Side-chain changes in a minibinder against a Bacillota group-specific protein

The target was a group-specific protein from Bacillota.

Target sequence: MIKKLVIGSIVLGATIGVSKPTFAATIHSPSQFKEARNVHVQSLHSPWQYLGQTSRELQIKSKNPKVLAFELAKEAPFYEEELIDICSVILEANVDVIYWTSKEWARFEAGNYEFKHEIKIFRDKERQQLITALES

Starting binder: SEQEEEQRQIRISKYAKFNKGLRKAIKDLREELAKLQALAGGSGEAAAEAVLPEEYIAASEKRILKHEEQTREDRYISAQ

Predicted structure:
């Protein structure tokens, strides 16, 4: 299970201005708890928020799947073994250029922001002939 | 505001995850480089193939520093 490190710690405090605490166990007063409850709901769990899409063309310059994975990782915040495996599939397609899209979402889950990406890689500019896809 | 803090936290988390991926990429490319350098010690043919990984490692290190700089202010504000 992947755990993301929390971005911040707080100075322990009696005030709402203390912005870093773990939320579920350390909410301060009942009235602050109501306002923190709105923040608390967001802090514990939120629905996926769509952040946007990029569409890129990438000329394939290397037959090394690790190098190709690096080129793809420039546009998405991940570099995992699954990406390297996908790059092997892309290279087997034996094309000079790939056309790809990346959609990005974020949500707040258990004290951390989580991100997911939908990566689709096509052999054609119209993006209709799928080579492979990855959801991370 | 609450919205401003949320956007700061999203940026901090996004670039931290991005840097984790770049560090993984650097690790993998350094392993590839070490293999090529070992071959170059026994043969000259592998030395030319080592140049591309070195360039990608350097670029990734620069991007890591850029991401850390881009979120430095956000991290400071969030820690207050």
């Amino acid at each position: 299970m992947i755990k993301k490190l929390v971005i911040g710690s707080i100075v322990l405090g009696a005030t709402i201005g203390v912005s870093k605490p773990t939320f579920a166990a350390t909410i301060h007063s009942p009235s602050q708890f109501k306002e923190a409850r709105n923040v608390h709901v967001q802090s514990l769990h939120s629905p996926w928020q769509y952040l946007g899409q990029t569409s890129r063309e990438l000329q394939i310059k290397s037959k090394n799947p690790k190098v190709l994975a690096f080129e793809l990782a420039k546009e998405a915040p991940f570099y995992e073994e699954e990406l390297i495996d996908i790059c092997s599939v892309i290279l087997e397609a034996n094309v000079d250029v790939i056309y790809w899209t990346s959609k990005e979402w974020a949500r707040f889950e258990a004290g951390n922001y989580e991100f997911k990406h939908e990566i689709k890689i096509f052999r054609d500019k119209e993006r209709q002939q799928l080579i492979t896809a990855l959801e991370s | 505001s609450e919205q401003e803090e949320e956007q700061r936290q999203i940026r901090i988390s996004k670039y931290a995850k991005f840097n984790k991926g770049l560090r993984k990429a650097i690790k993998d490319l350094r392993e590839e480089l070490a293999k090529l350098q070992a071959l170059a010690g026994g043969s000259g043919e592998a030395a030319a193939e080592a140049v591309l990984p070195e360039e990608y490692i350097a670029a990734s290190e620069k991007r890591i520093l850029k991401h850390e700089e881009q979120t430095r202010e956000d991290r400071y504000i969030s820690a207050q």

Every structure and binding outcome here comes from computation, and none was measured in an experiment.

Trial 1. The starting binder received E6D and Y56F. E6 had grazed target Q49 and Y113, while Y56 lay against target V67, F70 and E71 and hydrogen-bonded to E71. Predicted affinity hardly moved, so the start remained the running best. In a shifted pose, F56 lost the hydrogen bond but touched target F70, E71, A73 and K74, so ring packing may have made up for the missing hydroxyl.

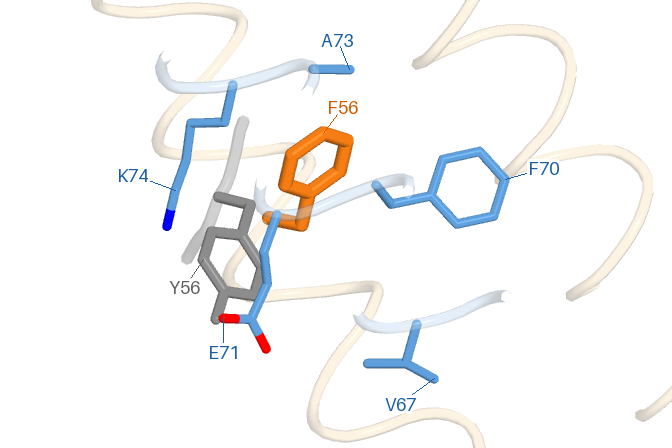
Y56F near target F70, E71 and K74, with the old side chain gray, the new one orange and target residues blue. Dashes in these pictures mark polar contacts in a single prediction; some don't hold up in repeat predictions, and the text doesn't count them.

Trial 2. E49D and P53V changed two residues of binder helix 2 that had no consistent target contact. The calculation strongly favored the pair, which became the running best. D49 hydrogen-bonded to target S62 and rested on V67, while V53 brushed target F70. The binder resettled, losing a few helix 1 contacts but bringing its L22, E32 and L52 against target P77, F70 and K61, respectively. The shorter acid may have fitted better, and removing proline may have relaxed the helix, but their contributions were not separated.

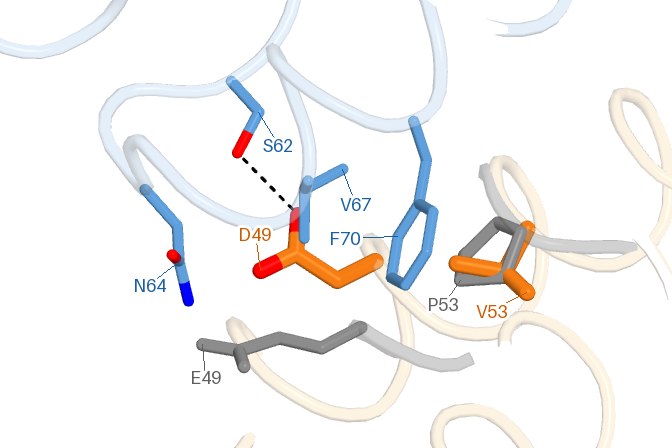
E49D and P53V near target S62, V67 and F70, with the old binder laid onto the new pose.

Trial 3. Next came K14R and A59S. K14, in helix 1, had touched target I10, E104 and F115, forming a salt bridge with E104, and A59 just reached target K74. The predicted effect was neutral, and neither change was kept. R14 preserved the salt bridge and F115 contact, as suits another long, positive side chain, and S59 stayed at the margin.

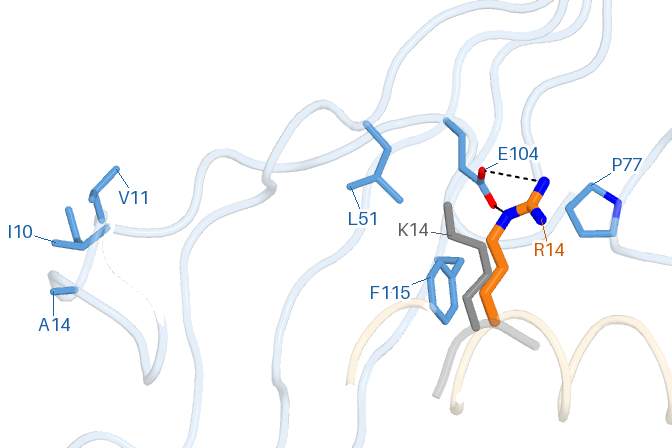
K14R beside target I10, E104 and F115.

Trial 4. Q3E and Q7L altered the start of helix 1, where Q3 had skimmed target S19 and Q7 had no regular partner. The calculation showed no real preference, and the running best stood. E3 made no lasting contact, L7 met target I16, and binder V53 gained target V67. Those additions apparently brought little net benefit.

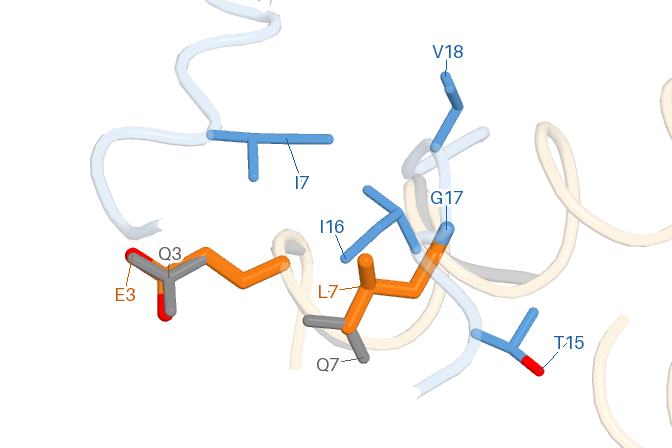
Q7L and Q3E near target T15, I16 and G17, with the old binder laid onto the new pose.

Trial 5. F18Q was paired with D28Y, both in helix 1. F18 had contacted target G8, I10 and P77, and D28 sat against target Y79. Predicted affinity stayed level, so the pair was dropped. Q18 retained only P77, and Y28 still met Y79. The binder may not have needed a ring at 18, although the two changes could have offset each other.

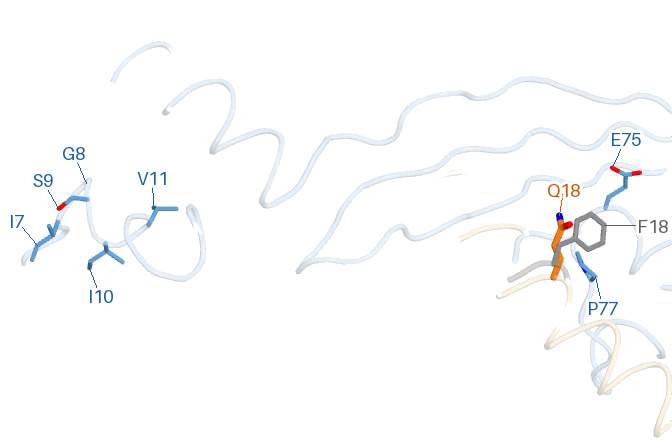
F18Q beside target G8, I10 and P77.

Trial 6. K14I and D49F replaced two charged binder residues. K14 had bridged to target E104, and D49 had hydrogen-bonded to target S62 beside V67. The pair was strongly disfavored by the calculation and discarded. No reliable pose emerged, so new contacts could not be assigned. Exchanging polar partners for hydrophobic groups on both helices at once was a plausible cause.

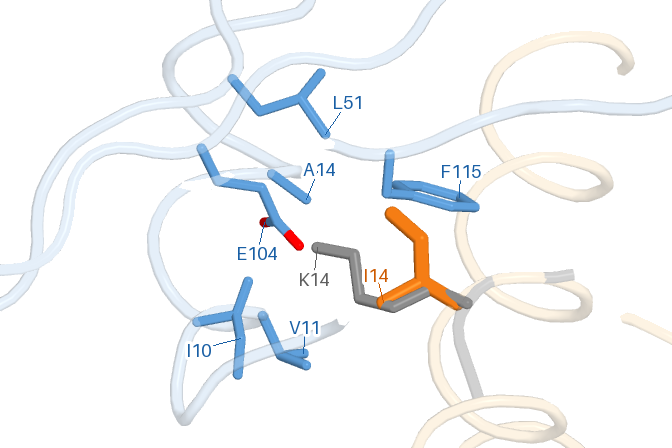
K14I near target E104 and F115, with the variant laid onto the earlier design's pose.

Trial 7. K14E reversed the binder charge facing target E104, and F18L removed the ring that met target G8, I10 and P77. Together they were expected neither to help nor to hurt, and were not retained. E14 stayed on target F115 despite the like charge of E104 nearby, and L18 held P77. This suggested that the salt bridge was dispensable.

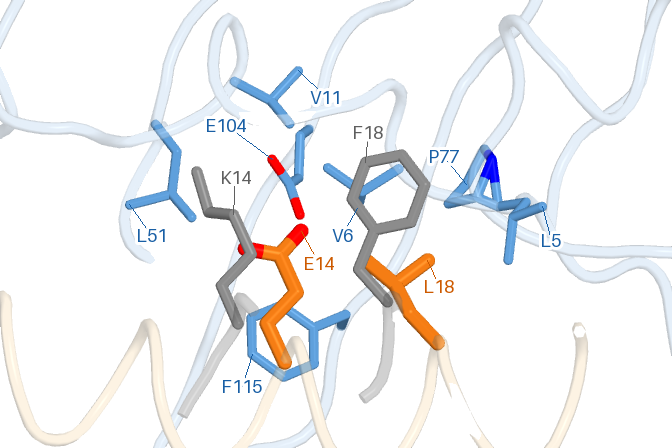
K14E and F18L near target P77, E104 and F115.

Trial 8. The changes were K17R and Y56V. K17 had leaned on target F115, while Y56 covered target F70, E71 and K74 and hydrogen-bonded to E71. Predicted stability was about the same, leaving the running best in place. R17 only grazed F115, and V56 kept just F70. The contacts did not explain why these losses cost so little.

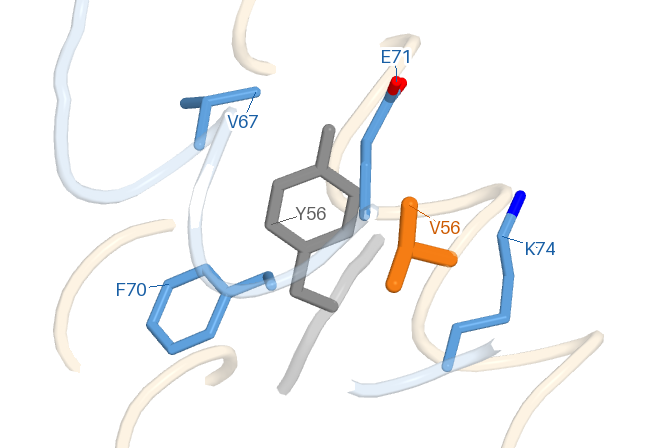
Y56V beside target F70, E71 and K74.

Trial 9. Q7L returned, this time with L22M. Q7 had lacked a stable contact, and L22 rested on target P77. The calculation rated the variant level with the running best, which stayed. L7 again found target I16, and M22 moved to target F70 and A73 while binder E32 left F70. One contact may simply have been traded for another.

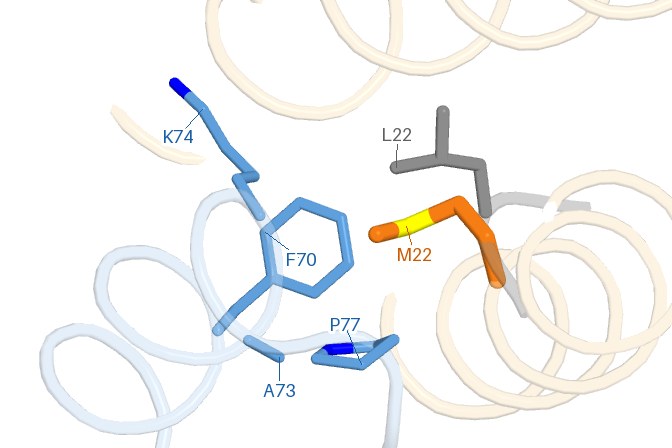
L22M among target F70, A73 and P77.

Trial 10. F18Q was combined with S60F. F18 had met target G8, I10 and P77, while S60 in helix 2 scarcely reached target K74. Predicted affinity increased, and both changes entered the running best. Q18 hydrogen-bonded to the backbone of P77, and F60 lay on target A73 and K74. In the adjusted pose, binder D28 and R63 gained hydrogen bonds to target Y79 and the A73 backbone, respectively. The new ring plausibly covered nonpolar surface that serine could not reach. The neutral result with F18Q in trial 5 fitted that reading without isolating S60F.

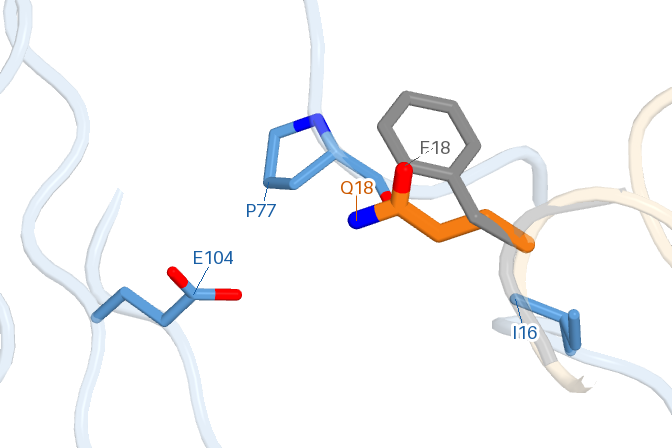
F18Q near target P77 and E104, with the old binder laid onto the new pose.

Trial 11. K14F and L52W added an aromatic residue to each helix. K14 had contacted target F115 and paired with E104, and L52 touched target K61 and V67. The combination was predicted to destabilize the complex greatly and was rejected. F14 gave up the salt bridge and met target P77, F115 and H117, while W52 exchanged V67 for target S62. The shift also brought target E81 into a salt bridge with binder K24 but close to the negative binder D28. Since trial 7 had tolerated losing the E104 bridge, tryptophan's bulk or the altered pose seemed likelier causes.

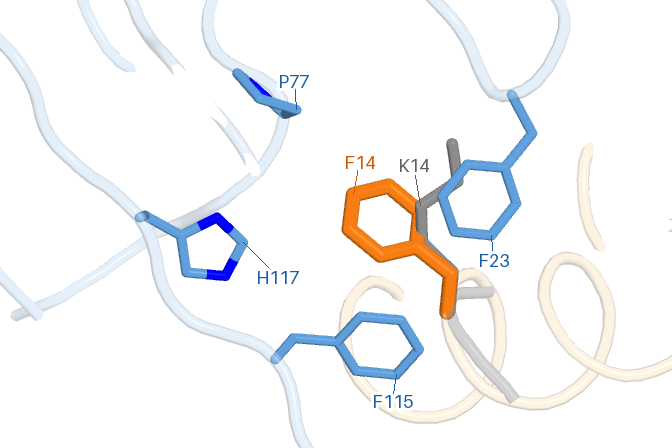
K14F near target P77, F115 and H117, with the old binder laid onto the new pose.

Trial 12. K14Y replaced the same lysine facing target E104 and F115, and S78Y changed a residue near the binder's end that had no regular contact. There was essentially no predicted effect, and neither was adopted. Y14 lay against target P77 and F115, and Y78 remained unengaged. A ring therefore appeared acceptable at 14, which cast more suspicion on L52W in trial 11.

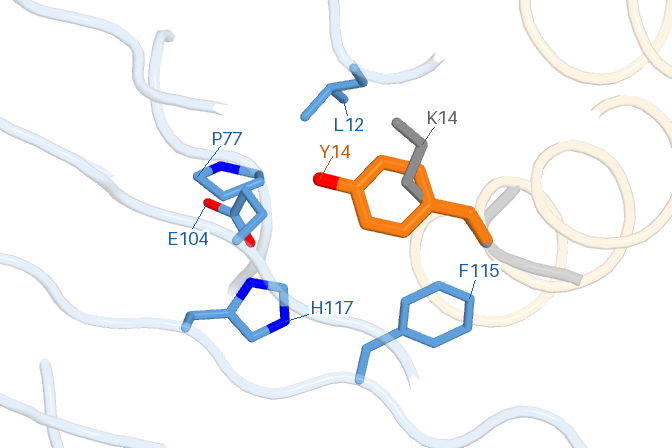
K14Y near target P77, E104 and F115, with the old binder laid onto the new pose.

Trial 13. E6Q and L29A both fell in helix 1. E6 had lightly touched target Q49 and Y113, and L29 sat on target F70. Predicted affinity increased sharply, making this the running best. Q6 remained peripheral and A29 still met F70, but the pose moved. Binder K24 and D28 settled against target Y79 and binder E32 hydrogen-bonded to target N64, although binder Q18 lost its hydrogen bond. Alanine may have let the helix seat more closely over F70, though removing the charge at 6 could also have contributed.

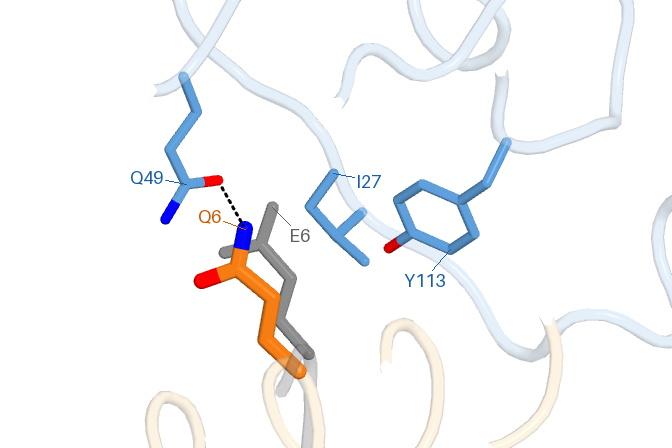
E6Q beside target Q49 and Y113.

Trial 14. A29L restored leucine against target F70, and came with E32A. E32 had touched target F70, hydrogen-bonded to N64 and formed a salt bridge with K66. The predicted effect was strongly negative, so A29 and E32 stayed. L29 still met F70, but A32 made no lasting contact, and binder K24 and V53 lost target Y79 and V67, respectively. Renewed crowding at 29, lost polar bonds at 32, or both could account for the drop.

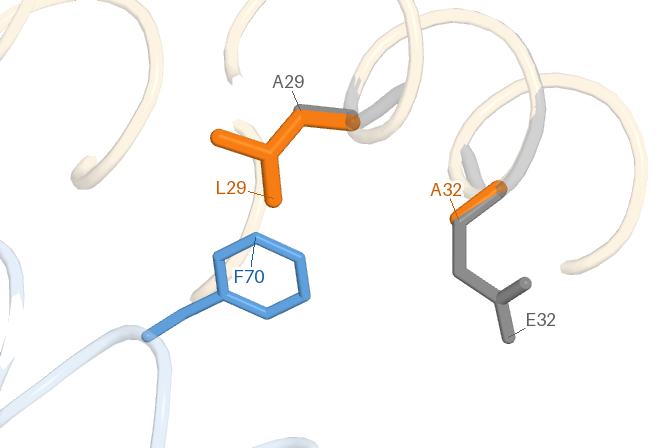
E32A and A29L near target F70, with the old binder laid onto the new pose.

Trial 15. Q6M was tried with Y56F. Q6 had skimmed target Q49 and Y113, while Y56 lay on target F70, E71 and K74 with its hydrogen bond to E71. The calculation was indifferent, and the running best was retained. M6 stayed marginal, and F56 kept all three neighbors without the bond. As in trial 1, the hydroxyl seemed to matter little.

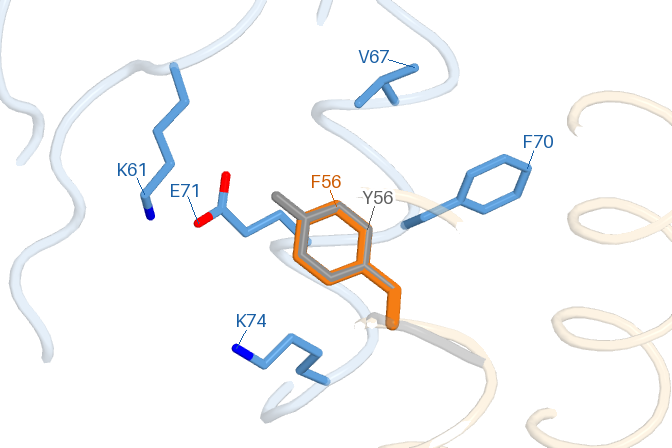
Y56F against target F70, E71 and K74.

Trial 16. K17R accompanied D49S. K17 had rested on target F115, and D49 had bonded to target S62 while touching V67. Predicted affinity was largely unchanged, so neither was carried forward. R17 kept F115 and added a hydrogen bond to the target Y113 backbone, whereas S49 only brushed S62 and V67. A gain may have balanced a loss, or both may have been small.

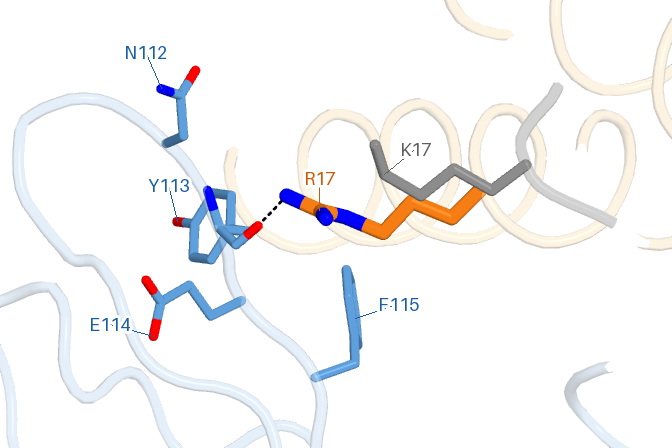
K17R beside target Y113 and F115.

Trial 17. K24I and D49T changed the lysine lying on target Y79 and the aspartate at target S62 and V67. The pair was predicted to leave the complex about as stable, and the running best held. I24 kept Y79, and T49 kept V67 without the S62 bond, while binder L52 lost V67. Carbon packing appeared sufficient at 24, and the hydrogen bond at 49 again looked optional.

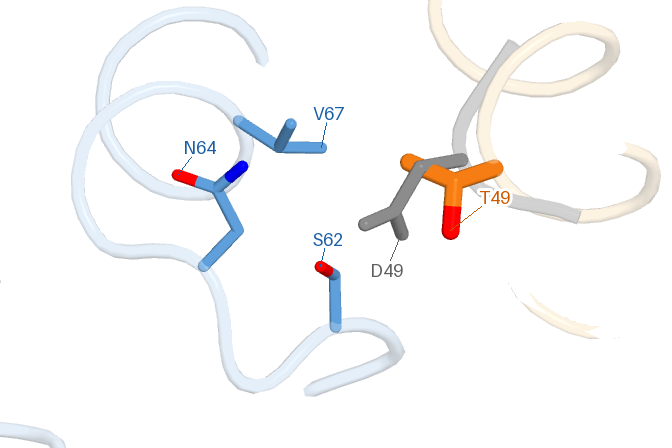
D49T near target S62, N64 and V67.

The best design overall came from trial 13. It carried E6Q, F18Q, L29A, E49D, P53V and S60F, and the calculation favored it over the start by a wide margin.

Final binder: SEQEEQQRQIRISKYAKQNKGLRKAIKDAREELAKLQALAGGSGEAAADAVLVEEYIAAFEKRILKHEEQTREDRYISAQ

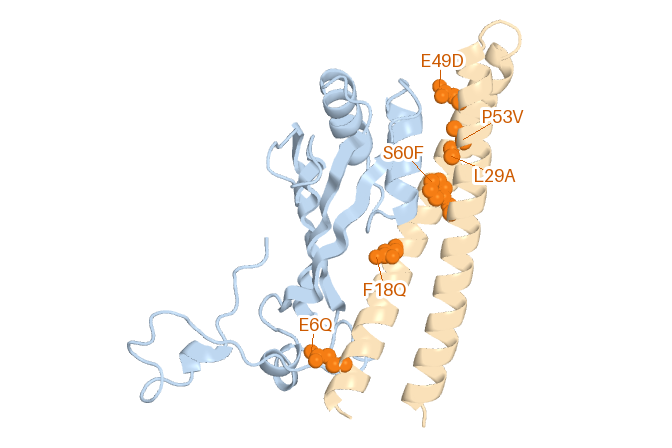
The whole final complex, with the target pale blue, the binder pale orange and side chains that differ from the start as orange spheres.

The predictions favored a binder whose two helices gathered around the target helix bearing V67, F70 and K74. On helix 1, the preferred combination was a small residue at 29 over target F70 and glutamate at 32 reaching target N64 and K66. On helix 2, it was moderate aliphatic residues at 52 and 53 against target V67, a ring at 60 over target F70, A73 and K74, and arginine at 63 bonding to the target backbone. Short polar residues suited 49, and 56 accepted tyrosine, phenylalanine or valine. Because changes came in pairs, these individual preferences remained inferences.

Elsewhere on helix 1, binder I10, S13, K14 and K17 surrounded target F115, binder Q18 met target P77, and binder K24, A25 and D28 covered target Y79. Packing seemed more important than charge there, with 14 tolerating arginine, glutamate and tyrosine. The combinations to avoid, by prediction, were K14I with D49F, K14F with L52W, and A29L with E32A. Each added bulk facing target V67 or F70 while removing a salt bridge.